Nanobody variants against the transcriptional regulator AlpA

Target, the putative DNA-binding transcriptional regulator AlpA from Pseudomonadota: MQPNAIPITGFLRQAQLLGNPKAEPPIAGILPIGASTLWRWIADKKFPKPLKLSQRVTAWKCEDIRAWMDAQEAAE

Starting binder, a nanobody of 116 residues: EVQLVESGGGLVQPGRSLTLSCAASGFTIEDYFMGWYRQAPGKQRELVAAILDDLTHAADSVKGRFTISRDNAKNSIYLQMNSLRPEDTALYYCAATDFISWETYWGQGTQVTVSS

Predicted structure:
Amino acid sequence: MQPNAIPITGFLRQAQLLGNPKAEPPIAGILPIGASTLWRWIADKKFPKPLKLSQRVTAWKCEDIRAWMDAQEAAE
Amino acid sequence: EVQLVESGGGLVQPGRSLTLSCAASGFTIEDYFMGWYRQAPGKQRELVAAILDDLTHAADSVKGRFTISRDNAKNSIYLQMNSLRPEDTALYYCAATDFISWETYWGQGTQVTVSS
């Protein structure tokens, strides 16, 4: 069982969700998806609703990401 | 009173470039998920490019050829389309999604036709 790296509370931005698989060395994201999938999920409203922390800062609550991930696992 | 008005579409030859513009009124685009979508005849509407905060994204089918940008002073977004191909022929829509209500507002669309 891999430890859950998501804090109990707080906020996550896109870079933390996706990582950077093209970095040297590669940076793993919290989610096993690429940018195209994330942006499509946001556009289709199939991903947790983000929050504006300011006009230029959009983020997701850690608890919302965790609940979403738990819901995906429970559906198995 | 929310309006999105696209412009810049037209008929162009393959390999040429085109710039689409979308002027927004009734809201401030900085607060929205802004995107360009397209719909070709007989196909589903698809996300082409999007901008959120300072982050941008282009769909895999247009990556490296299309670039989205934003001008907050003009309350407008743009789509620079380079190396156009016949398969890029579609009605291109500007859209804005409000993060609070999760509602999406659409423009009327601007036609881009790539043909010899």

The site on AlpA combined helical residues (including A35, S36, W39, I42 and A43), strand residues (K52, V57 and T58) and loops rich in positive charge (including K45, K49, P50, Q55 and R56). Numbering is sequential along each chain and follows no antibody scheme. All structures and binding effects described here were computed by a prediction model, and none was measured in a laboratory.

The first step, W102D, replaced a CDR3 tryptophan that lay against target K45, K49 and P50 and made a backbone hydrogen bond to K45. It was predicted to weaken binding, so the starting design remained the running best. The variant could not be placed with confidence. Although aspartate complements lysine in charge, it probably could not replace a broad ring resting on proline and the lysines' hydrocarbon stems.

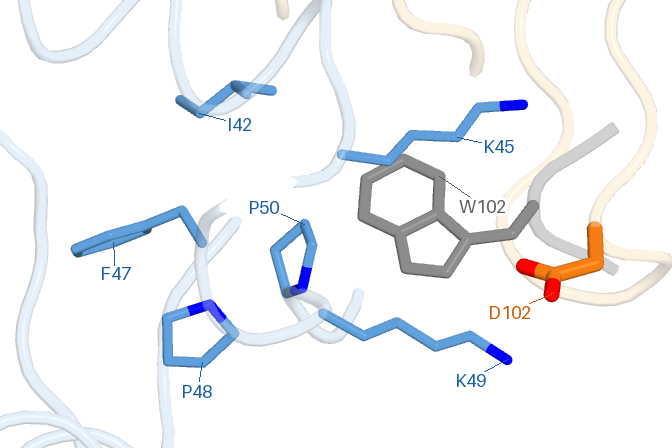
W102D laid onto the earlier design's pose, with the old side chain gray, the new one orange and target residues, including K45, K49 and P50, blue. These views use one predicted model apiece and draw its polar contacts as dashes; the discussion ignores those that don't recur across predictions.

Also in CDR3, F99L changed a residue that contacted target P50 and K52 and hydrogen-bonded through the backbone to K49. Predicted binding stayed about level, and the substitution was not kept. Leucine still met P50 and K52, though the hydrogen bond disappeared, as did the packing of binder D53 against target T58. A medium-sized hydrophobic side chain seemed sufficient.

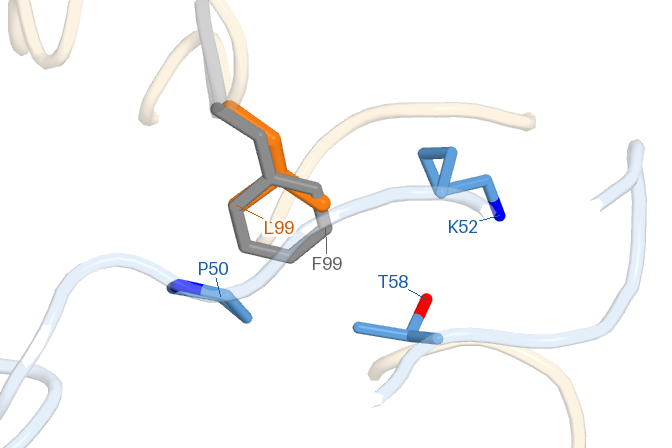
F99L beside target P50, K52 and T58.

In CDR1, E30 only grazed target K52, Q55 and R56. The substitution E30W made no appreciable difference to predicted binding and was set aside. Tryptophan leaned on Q55 and gained a backbone hydrogen bond to K52, contacts that apparently added little.

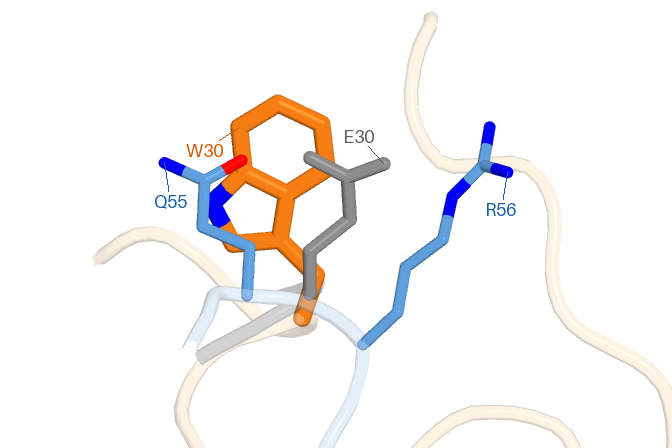
E30W near target Q55 and R56.

The next step, F99W, enlarged the ring that sat against target P50 and K52. Binding was predicted to weaken, and phenylalanine stayed. No reliable pose emerged. Since leucine had been tolerated, the larger indole may have exceeded the available room.

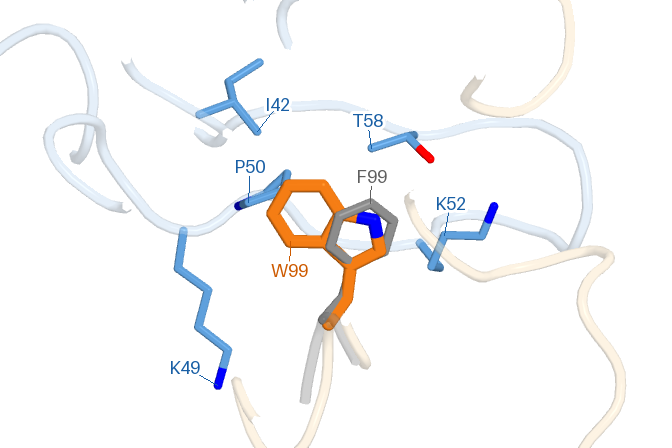
F99W overlaid on the earlier design's pose, among target I42, K49, P50, K52 and T58.

T97W altered a CDR3 threonine in marginal contact with target K45. It was predicted to weaken binding and was dropped. The modelled arrangement was uncertain, but so bulky a residue could have crowded the target or disturbed the shape of CDR3.

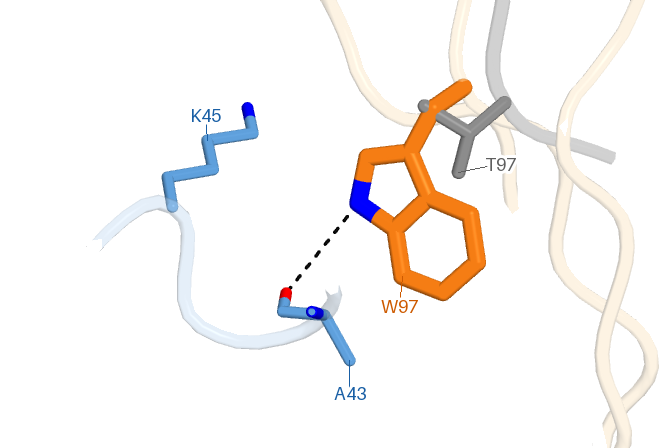
T97W with target A43 and K45.

E30T returned to the glutamate at the fringe of target K52, Q55 and R56. Predicted binding was essentially unchanged, leaving the starting design in place. Threonine hydrogen-bonded to Q55 and made a backbone hydrogen bond to K52, while binder D54 gained a salt bridge to R56. Position 30 appeared to accept very different side chains.

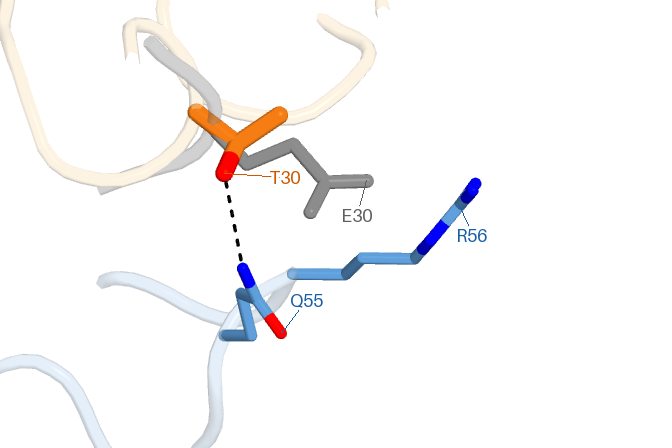
E30T next to target Q55 and R56.

Its CDR1 neighbour D31 lightly brushed target K52 and Q55. Removing the side chain with D31G was predicted to strengthen binding, and this variant became the running best. Glycine made equally little contact, while binder D54 formed a salt bridge with target R56. That bridge had also appeared with E30T without benefit, so the contacts alone did not explain the gain.

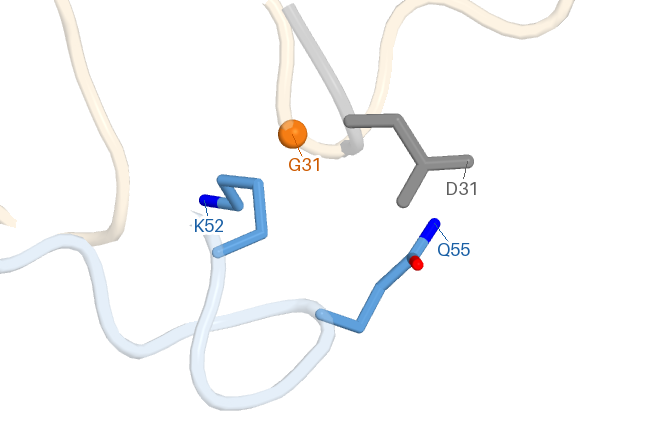
D31G near target K52 and Q55.

In CDR2, H57N replaced a histidine resting against S36 and W39 of the target helix. The model predicted stronger binding, making D31G/H57N the running best. Asparagine kept both contacts, reached target A35 and hydrogen-bonded to S36. Binder K63 also gained a hydrogen bond to S36, and binder F99 gained contact with target K52. The compact amide probably suited the serine hydroxyl better than the ring had.

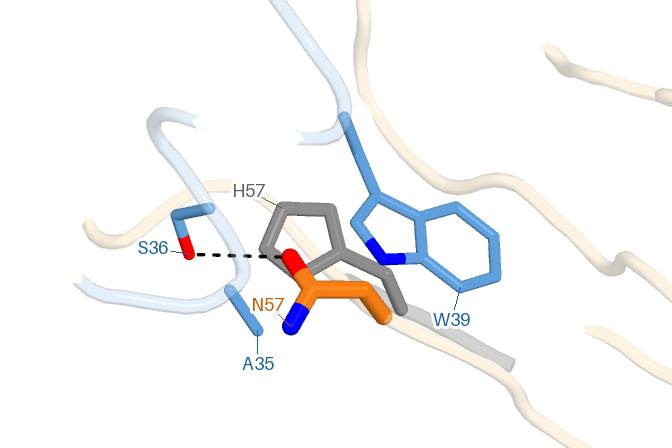
H57N against target A35, S36 and W39.

D54E lengthened the CDR2 aspartate that now formed a salt bridge with target R56. It had little effect on predicted binding and was not carried forward. Glutamate scarcely touched R56, another suggestion that this bridge contributed little.

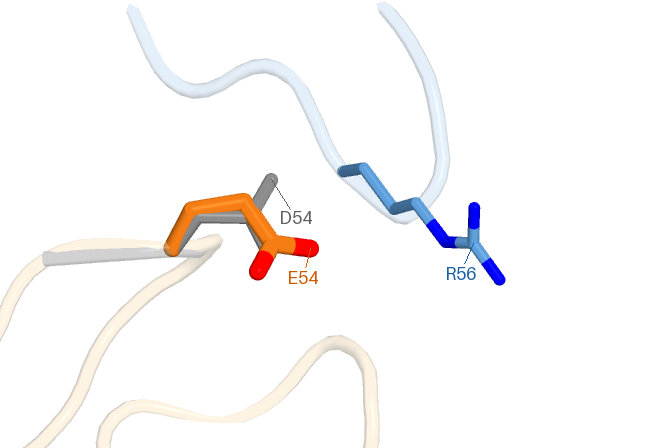
D54E beside target R56.

In the running best, binder G31 made a backbone hydrogen bond to target K52. With G31H, binding was predicted neither to strengthen nor to weaken, and glycine was retained. Histidine lacked that bond and lay against target Q55, which binder E30 ceased to contact closely. Because glycine and histidine fared alike, the earlier gain may have come from removing aspartate more than from adding flexibility.

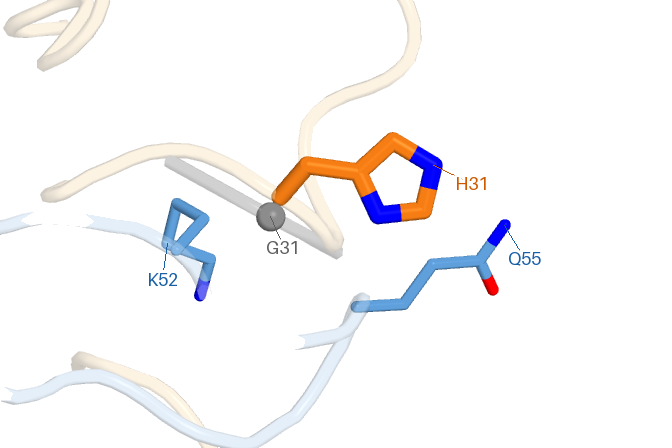
G31H with target K52 and Q55.

D53S changed a CDR2 aspartate that formed a salt bridge with target K52, lay against R56 and V57, and hydrogen-bonded to both the backbone and side chain of T58. It was predicted to weaken binding greatly and was discarded. The model found no dependable placement. Serine, short and uncharged, probably could not sustain the charge pairing and hydrogen bonds together.

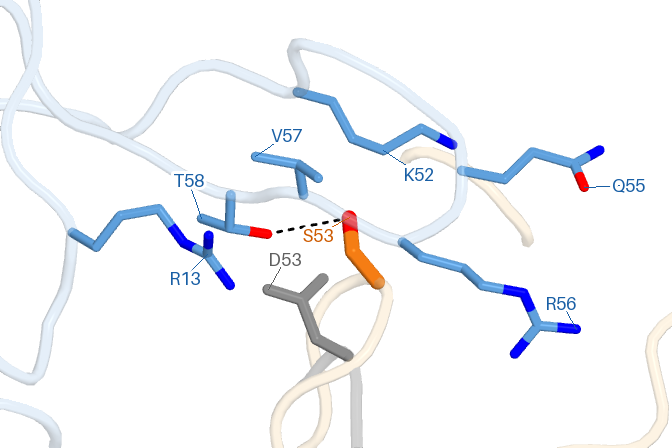
D53S among target K52, R56, V57 and T58.

W102Y put a smaller aromatic in place of the tryptophan spanning target K45, K49 and P50. Predicted binding weakened, so tryptophan stayed. Tyrosine retained both lysine contacts and made a backbone hydrogen bond to K45, but missed P50, and binder F99 lost its packing against target K52. Together with W102D, this suggested that the full breadth of the indole mattered.

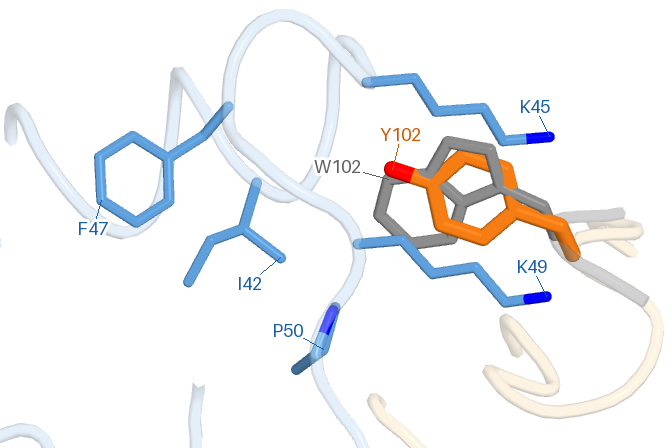
W102Y alongside target K45, K49 and P50.

By this stage binder F99 touched target I42, P50, K52 and T58. For F99P, the prediction was much weaker binding, and the running best stood. The complex could not be modelled with confidence. Proline likely gave up much of the hydrophobic contact while constraining the CDR3 backbone.

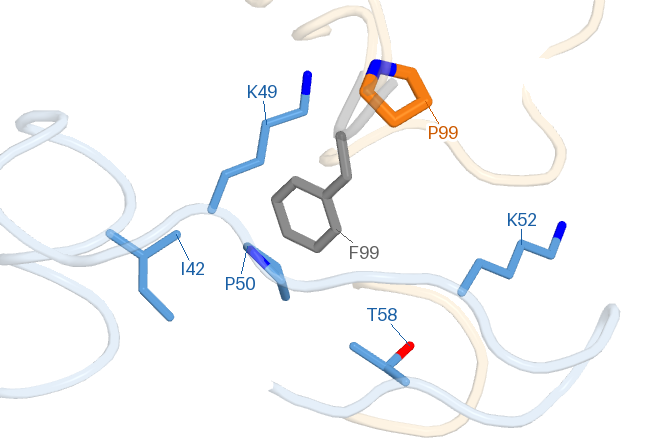
F99P among target I42, P50, K52 and T58.

I51V trimmed a CDR2 residue that had only glancing contact with target W39. Binding was predicted to strengthen, and D31G/I51V/H57N became the running best. Valine hardly touched W39 either, so the contacts offered no explanation. An indirect effect on the seating of CDR2 was possible.

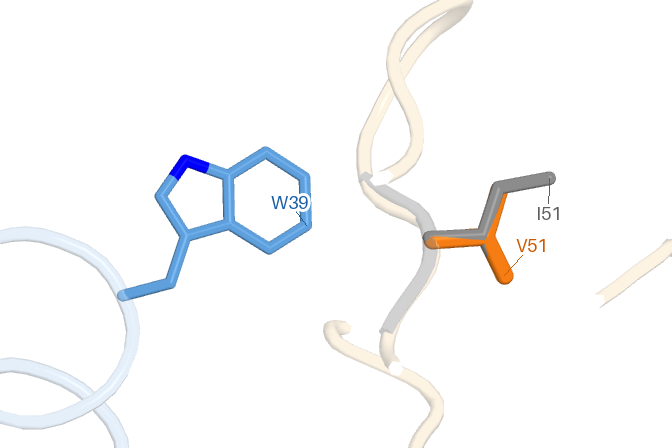
I51V near target W39.

F99G removed the side chain that lay among target I42, P50, K52 and T58. This was predicted to weaken binding sharply and was not adopted. No trustworthy pose resulted. Across the substitutions at this position, the pattern suggested a hydrophobic space that phenylalanine or leucine could fill, but that glycine left empty and proline and tryptophan fitted poorly.

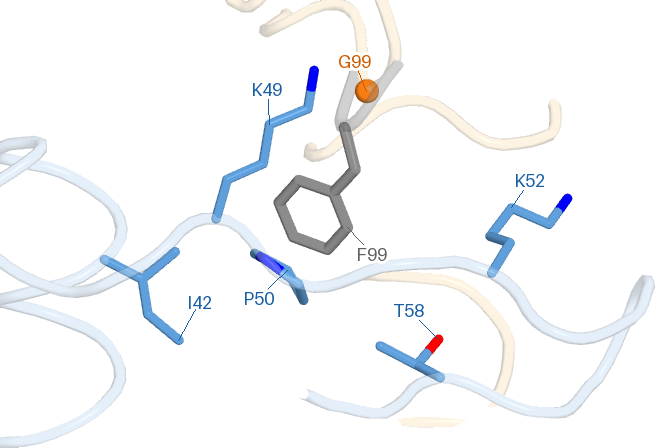
F99G with target I42, P50, K52 and T58.

D53E added a methylene to the aspartate that paired with target K52, packed against R56, V57 and T58, and hydrogen-bonded to T58. A large weakening of binding was predicted, and aspartate was kept. Glutamate preserved the packing and hydrogen bonds, but its salt bridge moved to target R13. Binder N57 also exchanged its packing against target S36 for a hydrogen bond to that residue's backbone. Taken with D53S, this implied that both charge and reach mattered, probably for pairing with K52.

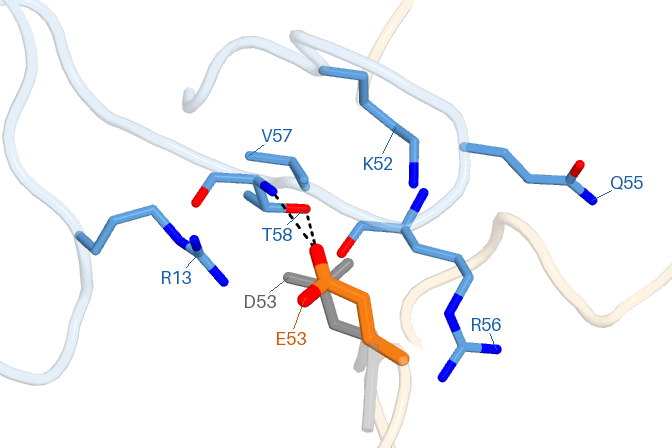
D53E among target R13, K52, R56, V57 and T58.

In CDR1, F33V replaced a ring lying across target W39, I42 and A43. It was predicted to weaken binding severely and was rejected. The variant's position on the target was uncertain. Valine is hydrophobic too, but was probably too short to cover this face of the helix.

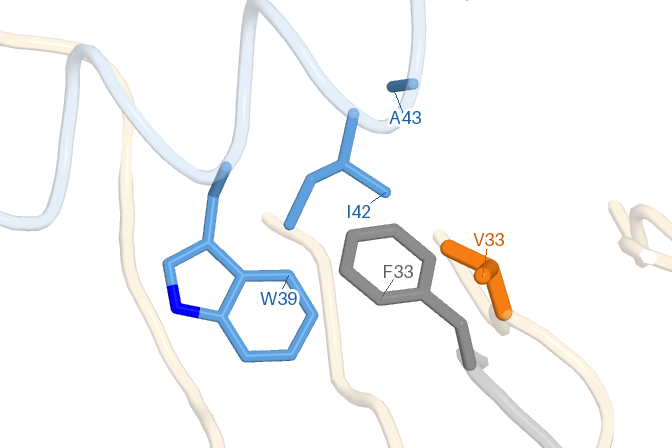
F33V beside target W39, I42 and A43.

The best design overall was D31G/I51V/H57N. It was predicted to bind much more strongly than the start, and its interface was modelled with moderate confidence.

Final sequence: EVQLVESGGGLVQPGRSLTLSCAASGFTIEGYFMGWYRQAPGKQRELVAAVLDDLTNAADSVKGRFTISRDNAKNSIYLQMNSLRPEDTALYYCAATDFISWETYWGQGTQVTVSS

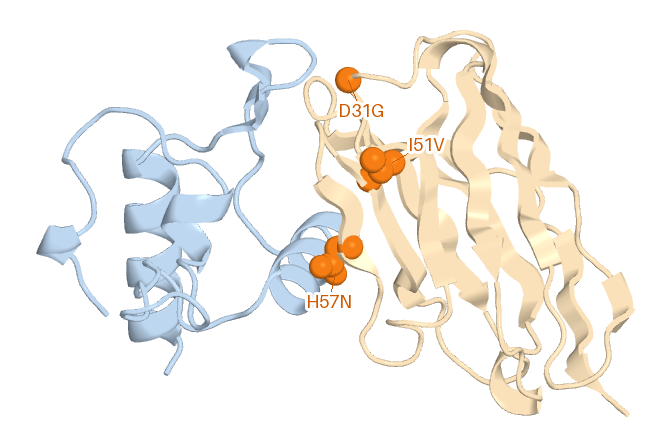
The whole final complex, with the target pale blue, the binder pale orange and the side chains that differ from the start as orange spheres.

Overall, the predictions favored a binder that covered the AlpA helix with hydrophobic side chains. Binder F33 spanned target W39, I42 and A43, supported at W39 by binder L47, A50, L52 and L55, which were not varied. Nearby, they favored a small amide at binder position 57 to hydrogen-bond with target S36. At the strands they favored aspartate at position 53, joining target K52 and T58. In CDR3 they favored phenylalanine or leucine at 99 and tryptophan at 102, against target P50 and the surrounding lysines.

Away from these main contacts, the predictions preferred valine to isoleucine at binder position 51 and glycine or histidine to aspartate at 31, and were indifferent to the changes at 30 and 54. They argued against shrinking F33 or W102, altering the length or charge of D53, placing tryptophan at 97 or 99, and putting glycine or proline at 99. Even beside the target's lysines, they did not favor trading aromatic packing for negative charge.